# Tuning a nanobody against a MoaD/ThiS family protein

The target is a MoaD/ThiS family protein from the Asgard archaea. Its binding site combines hydrophobic strand and helix residues with polar and acidic loop residues.

Target sequence: MKVTFSFKGSIFGQKEDLEFNFKEQTTVLEAFRLLIQEIPSLKPLIFEGENSLRSDILVMVNQTDVIAMGLLDSPLKEGQEITVLPLAHGGG

Starting nanobody: QVQLQESGGGLVQPGGSLRLSCAASGSISSVRYTGWYRQPPGKQREWVATIVRDGGTFYADSVKGRFAISRDNAKNTVYLQMNDLKPEDTAVYYCNAREKGLISWGQGTQVTVSS

Numbering is sequential along each chain, with no antibody scheme. Nothing here is measured; all structures and effects on binding are computed.

At the start, binder Tyr33, Thr50, Val52 and Phe58 surround target Leu87. In CDR3, Arg98 hydrogen-bonds to the backbone of target Ile57 and forms a salt bridge with target Asp65.

## Mutant 1: Y33S, G56Q, K100A, I103Y

Predicted binding strength shrinks relative to the starting design. Binder Tyr33 in CDR1 normally covers target Ser55, Asp56 and Leu87, and Ile103 in CDR3 meets target Ile67 and Ala68. Serine may cover too little, or tyrosine may crowd the helix, but the mutant has no reliable pose to check.

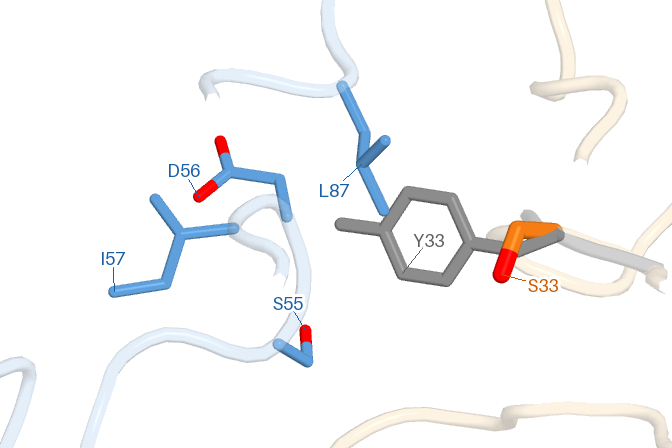
Y33S overlaid on the earlier pose, with the old side chain gray, the new one orange, and target Ser55, Asp56 and Leu87 blue. Here and below, any dashes link polar atoms that lie close in one sampled model; the description keeps to bonds found in a majority of the models.

## Mutant 2: Y33A, T57L, E99R, K100G

These swaps make for an essentially unchanged binder in the prediction, so the starting design stays. Binder Ala33 keeps only target Leu87, while neighbouring Arg32 picks up target Asp56 and Leu87, possibly compensating for the missing ring. The other swapped positions hardly engage the target.

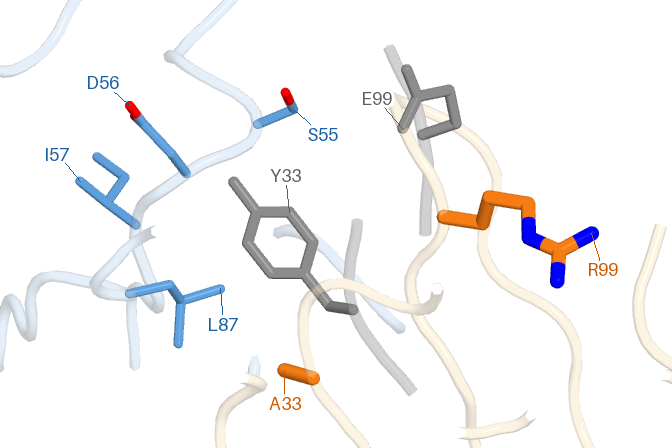
Y33A and E99R with target Ser55, Asp56 and Leu87.

## Mutant 3: T50S, G56D, F58Y, N96R

This mutant is modelled as a worse binder than the best design so far, and its placement is uncertain. T50S removes a methyl group beside target Leu87, while N96R puts a long, charged side chain near target Ala68. Either could hurt, but neither is tested alone.

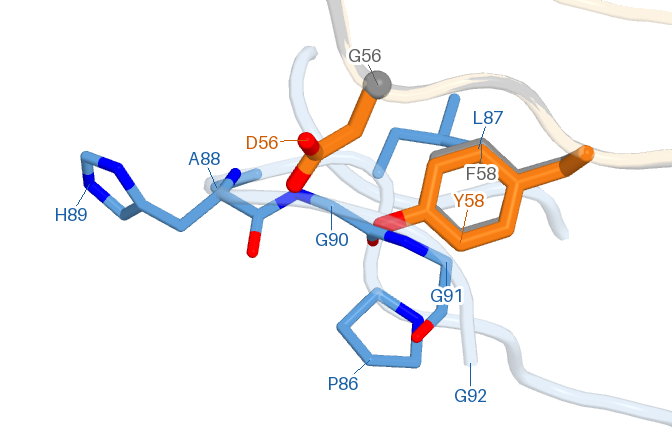
F58Y and G56D overlaid on the earlier pose, beside target Pro86 through Gly92.

## Mutant 4: V52M, R98M

The computed consequence for complex formation is a loss, with no dependable pose. Methionine cannot reproduce the polar bonds from binder Arg98 to target Ile57 and Asp65. At position 52 in CDR2, it may also be too long for the space beside target Leu87.

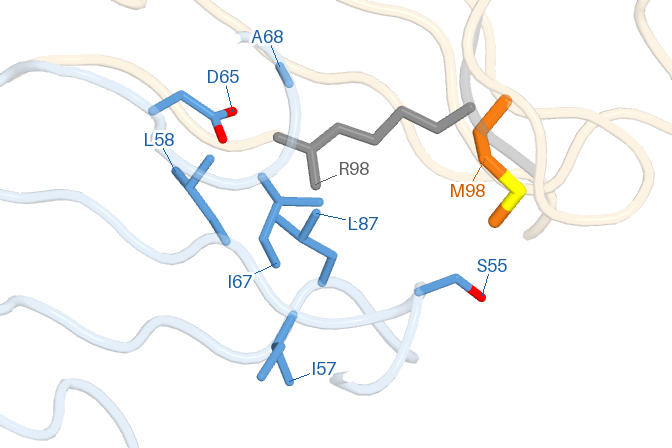
R98M overlaid on the earlier pose, near target Ile57 and Asp65.

## Mutant 5: G101Y

With this swap, the nanobody is predicted to bind far more tightly. Gly101 in CDR3 has no lasting target contact, whereas tyrosine reaches out to hydrogen-bond with the backbone of target Leu53. Replacing glycine may also steady the loop. The gain comes even though binder Arg98 loses its salt bridge to target Asp65. G101Y is carried forward.

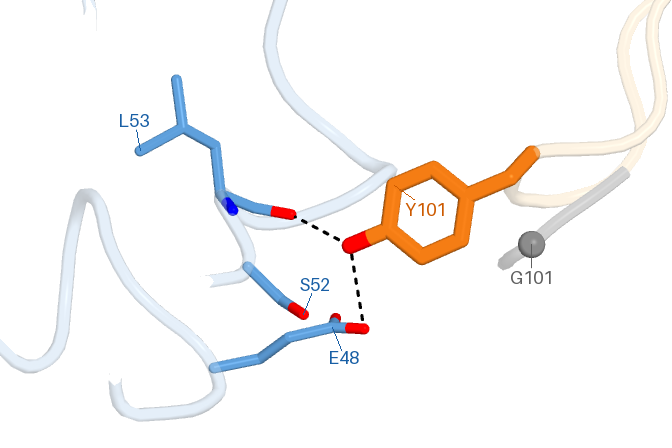
G101Y with target Glu48, Ser52 and Leu53.

## Mutant 6: G56E, F58Y

Predicted binding strength holds about level, and neither CDR2 swap is kept. Binder Tyr58 lies against target Leu85 and Leu87 just as phenylalanine does, and Glu56 only grazes target Ala88. New contacts from binder Arg32 and Arg98 to target Ser55 bring no evident net benefit.

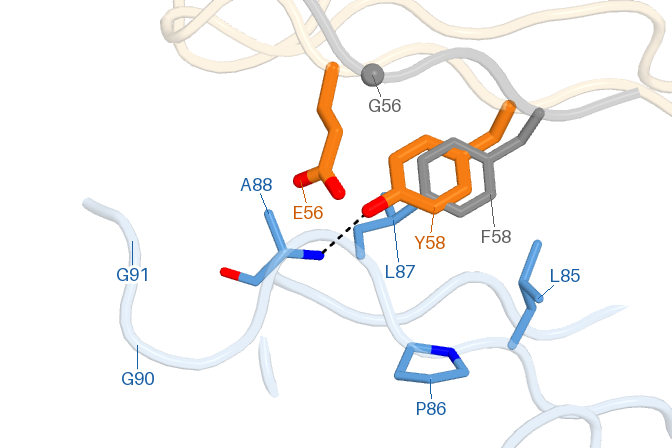
F58Y and G56E with target Leu85, Leu87 and Ala88.

## Mutant 7: F58W, Y101I

This pair makes for a worse predicted binder. Binder Trp58 trades target Leu87 for Lys8 and Pro86, including a hydrogen bond to the Pro86 backbone. However, binder Ile101 loses the bond to target Leu53, and binder Tyr33 and Tyr37 let go of target Asp56 and Ala68, respectively. Those losses may outweigh whatever the larger ring adds.

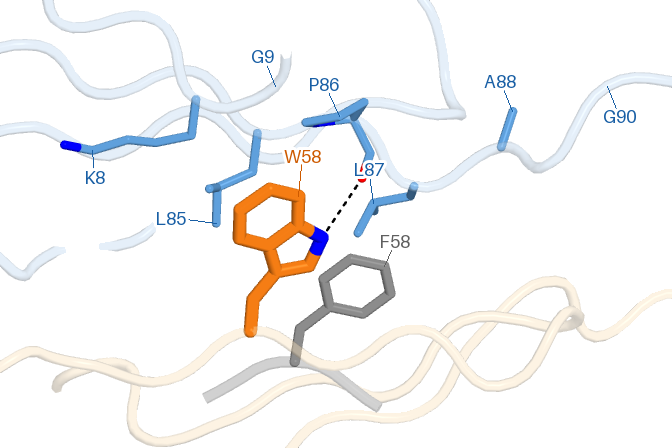
F58W with target Lys8, Leu85 and Pro86.

## Mutant 8: V52L

The model rates this a far worse binder than the best design so far. Binder Val52 sits against target Leu87, and with leucine no convincing complex emerges. Both side chains are hydrophobic, so size or shape is the likely problem: there seems to be little spare room here.

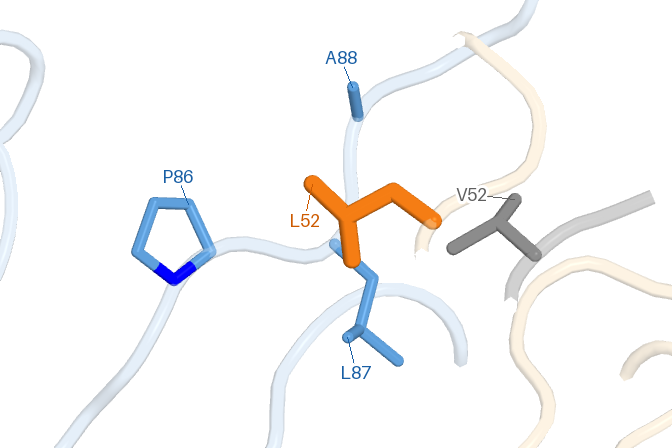
V52L with target Pro86, Leu87 and Ala88.

## Mutant 9: T34V, F58Y

The result is a gain in predicted binding, and both swaps are kept. The contacts don't explain it: binder position 34 stays off the target, and Tyr58 retains target Leu85 and Leu87. Since F58Y gives no gain alongside G56E, Val34 may be helping by supporting CDR1, though it is never tested alone.

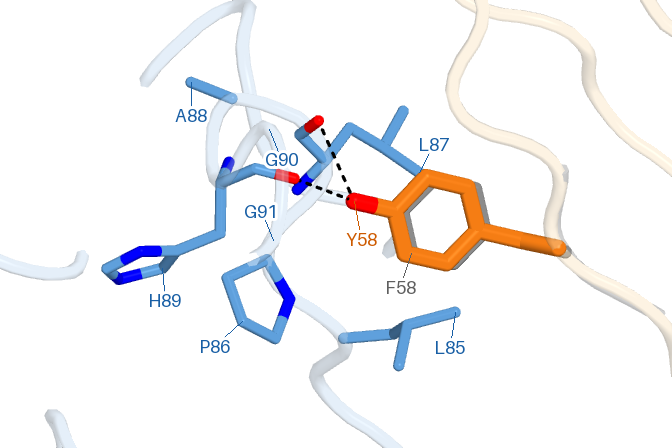
F58Y with target Leu85, Pro86 and Leu87.

## Mutant 10: T50I, Y58T

With these CDR2 swaps, the nanobody is expected to bind more loosely. Binder Ile50 still touches target Leu87, but Thr58 reaches only target Leu85, and binder Ile103 loses target Ala68. A plausible reading is that threonine is too small to replace an aromatic ring across this hydrophobic stretch.

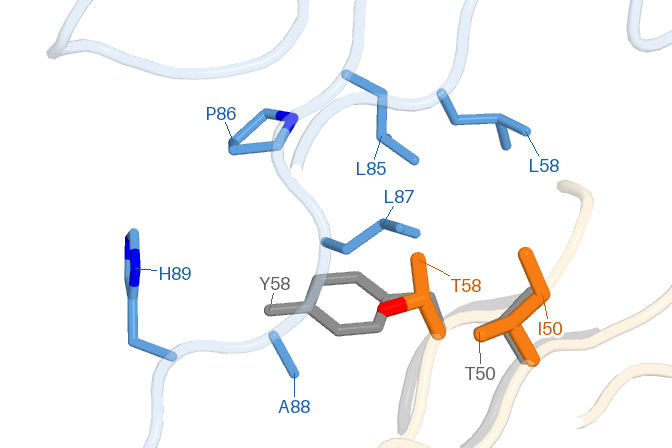
Y58T and T50I with target Leu58, Leu85 and Leu87.

## Mutant 11: T50S, V52R

Computed binding strength drops sharply, and the mutant cannot be placed with confidence. Both positions face target Leu87, although binder Val52 by now only skims it. Serine offers less nonpolar surface, and arginine brings bulk and charge to a spot where even leucine is poorly tolerated.

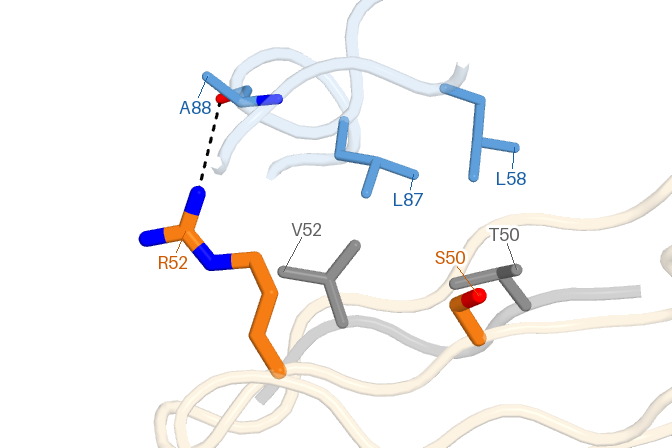
V52R and T50S with target Leu58, Leu87 and Ala88.

## Mutant 12: Y33R, R98L

These swaps make for a far worse binder in the model, with no trustworthy pose. Leucine's side chain cannot replace the hydrogen bond from binder Arg98 to the backbone of target Ile57. Arginine at binder position 33 might suit target Asp56, but it is a poor match for Leu87, which the tyrosine also covers.

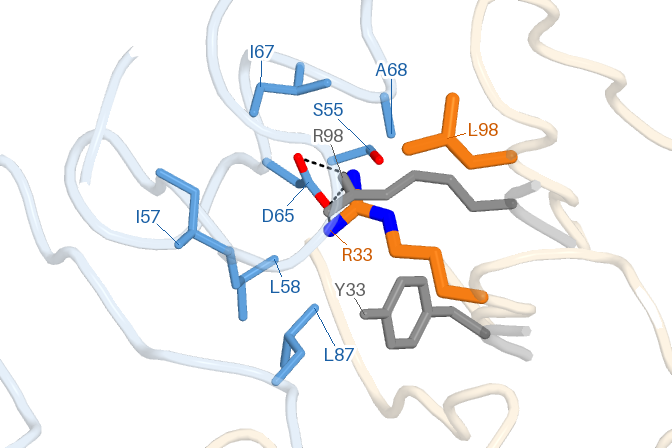
Y33R and R98L with target Ile57, Asp65 and Leu87.

## Mutant 13: N96P, R98Y

This mutant is predicted to bind far worse than the best design so far, and its binding geometry is unresolved. Binder Asn96 only brushes target Ala68, but proline could distort the base of CDR3. Tyrosine at 98 lacks arginine's charge and the flexible reach that presumably lets it find target Ile57.

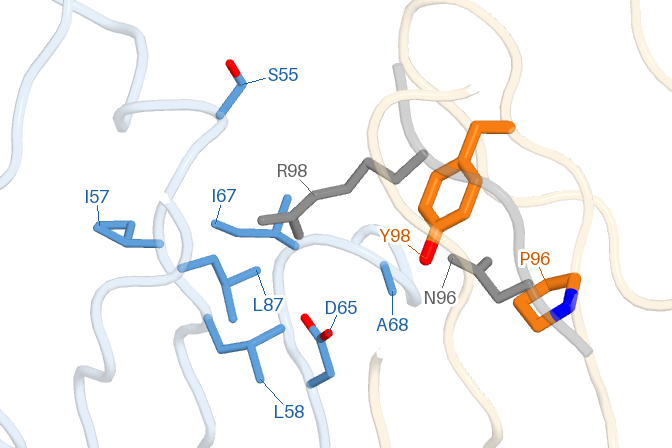
R98Y and N96P overlaid on the earlier pose, near target Ile57, Asp65 and Ala68.

## Mutant 14: R98H, K100N

The modelled effect on complex formation is a large loss, again without a reliable pose. Before the swaps, binder Arg98 bonds to target Ile57 and binder Lys100 forms a salt bridge with target Glu48. Shorter, largely neutral side chains probably serve this acidic region poorly.

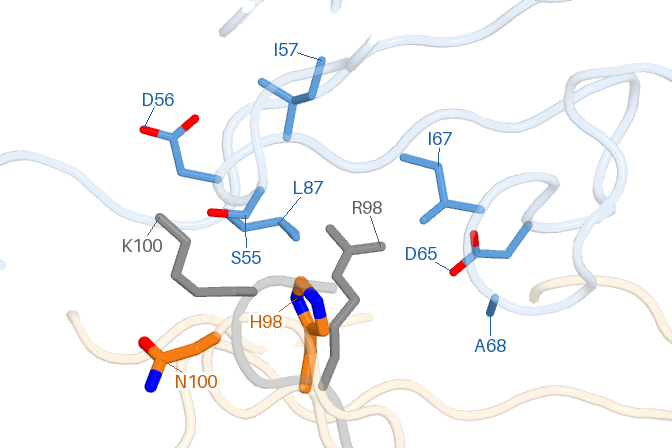
R98H and K100N with target Ser55, Ile57 and Asp65.

## Mutant 15: R32L

With this CDR1 swap, the nanobody is predicted to bind far more loosely. Neither arginine nor leucine holds a consistent target contact here, so the contacts offer no explanation. An indirect effect on the loop's shape is possible.

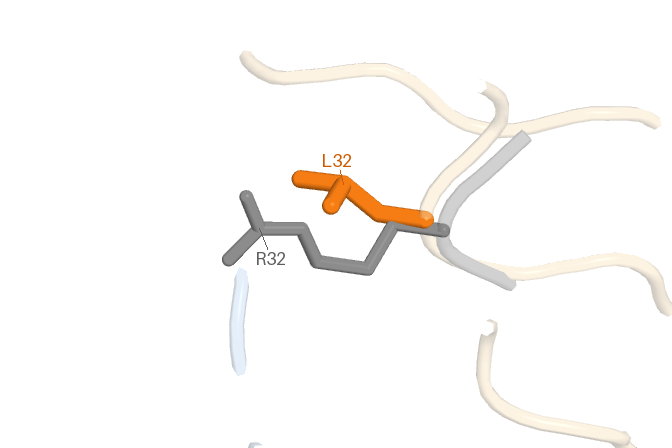
R32L, with no target residue close enough to be drawn.

## Mutant 16: V31F, Y33A, K100G, L102A

Expected binding strength falls steeply. Binder Gly100 gives up the salt bridge to target Glu48, and Ala33 loses target Asp56, while binder positions 31 and 102 stay off the target. New contacts with target Leu87 and Pro86 don't compensate. Y33A and K100G are both tolerated in mutant 2, where that salt bridge is absent to begin with, so its loss or the other swaps may be responsible.

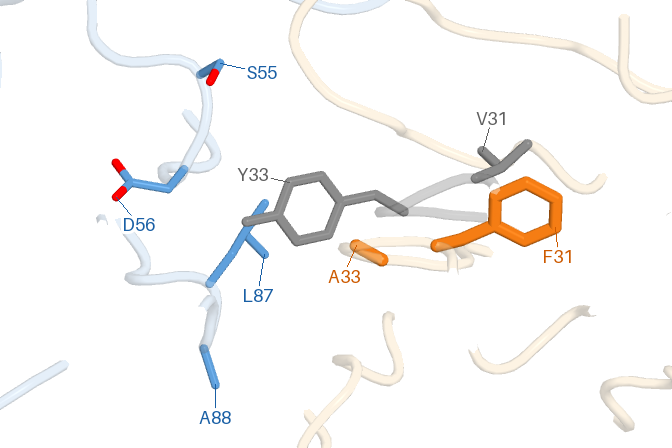
Y33A and V31F with target Ser55, Asp56 and Leu87.

## Mutant 17: R32L, Y33A, V52A, D54S

Together these make for a better predicted binder, and all are kept. Binder Leu32 now rests against target Ser55, Ala33 and Ala52 both meet target Leu87, and Ser54 in CDR2 gains a hydrogen bond to target His89. Binder Tyr58 shifts from target Leu87 to Pro86, bonding to its backbone, and Thr50 reaches target Leu58.

Smaller side chains may let the loops settle closer, though no swap can be credited individually. Context clearly matters, since R32L alone is strongly unfavorable.

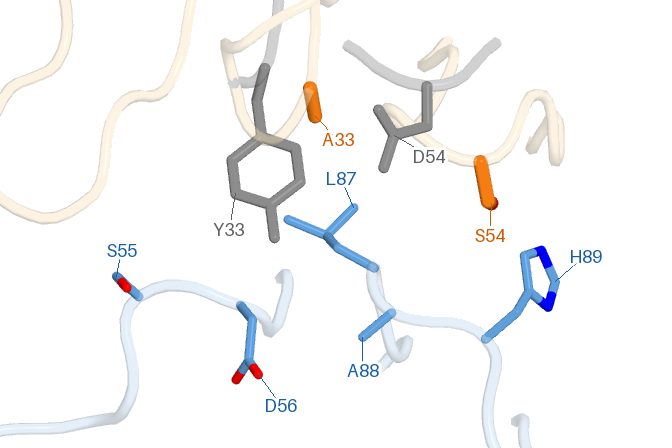
Y33A and D54S with target Asp56, Leu87 and His89.

## Mutant 18: G56P, Y58E, N96Q, Y101T

This is a far worse predicted binder than the best design so far, with no well-defined complex. Glutamate replaces the binder ring lying against target Leu85 and Pro86, putting charge on a nonpolar patch, and proline may bend CDR2. Binder Asn96 and Tyr101 by now only graze target Ala68 and Glu48, respectively, so any cost there may be indirect.

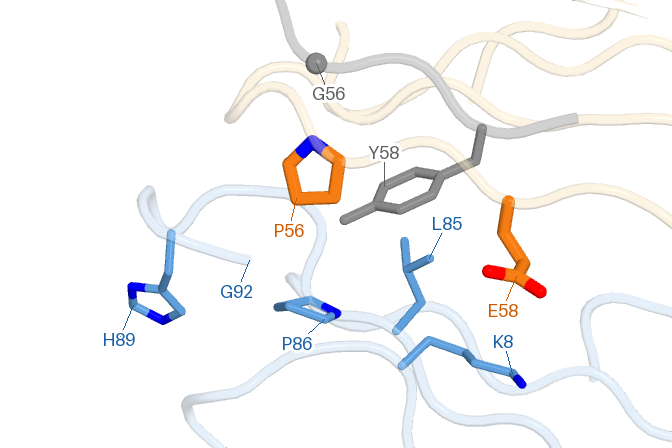
Y58E and G56P with target Lys8, Leu85, Pro86 and His89.

## The resulting design and what the target wants

The overall best is mutant 17, which carries R32L, Y33A, T34V, V52A, D54S, F58Y and G101Y. It has a confidently modelled interface and is predicted to bind far better than the start.

Final sequence: QVQLQESGGGLVQPGGSLRLSCAASGSISSVLAVGWYRQPPGKQREWVATIARSGGTYYADSVKGRFAISRDNAKNTVYLQMNDLKPEDTAVYYCNAREKYLISWGQGTQVTVSS

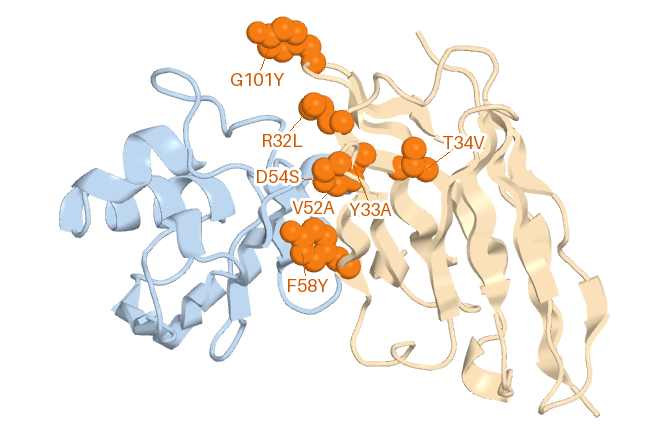
The whole final complex, with the target pale blue, the binder pale orange, and side chains that differ from the start as orange spheres.

Around target Leu87, the predictions favor compact side chains: binder Ala33 and Ala52, taken together with Leu32 and with Ser54 as a partner for target His89. Against target Leu85 and Pro86 they favor an aromatic ring at binder position 58, tyrosine in the final design.

In CDR3, they favor Arg98 for target Ile57 and Asp65. Every mutant replacing it fares worse, although each also carries another swap. Tyr101 is the only swap shown to help by itself, even though its hydrogen bond to target Leu53 does not last into the final design.

The rest of the modelled interface relies on unchanged residues. Binder Tyr37 hydrogen-bonds to target Asp65, Trp47 covers target Met60 and Leu85, and Thr50 meets target Leu58. Binder Arg45, Ile103 and Trp105 lie along the target helix from Ile67 to Met69.

The predictions argue against enlarging binder position 52 beyond valine or making R32L on its own. More tentatively, they disfavor a small or charged residue at 58 and removing Lys100 while it pairs with target Glu48.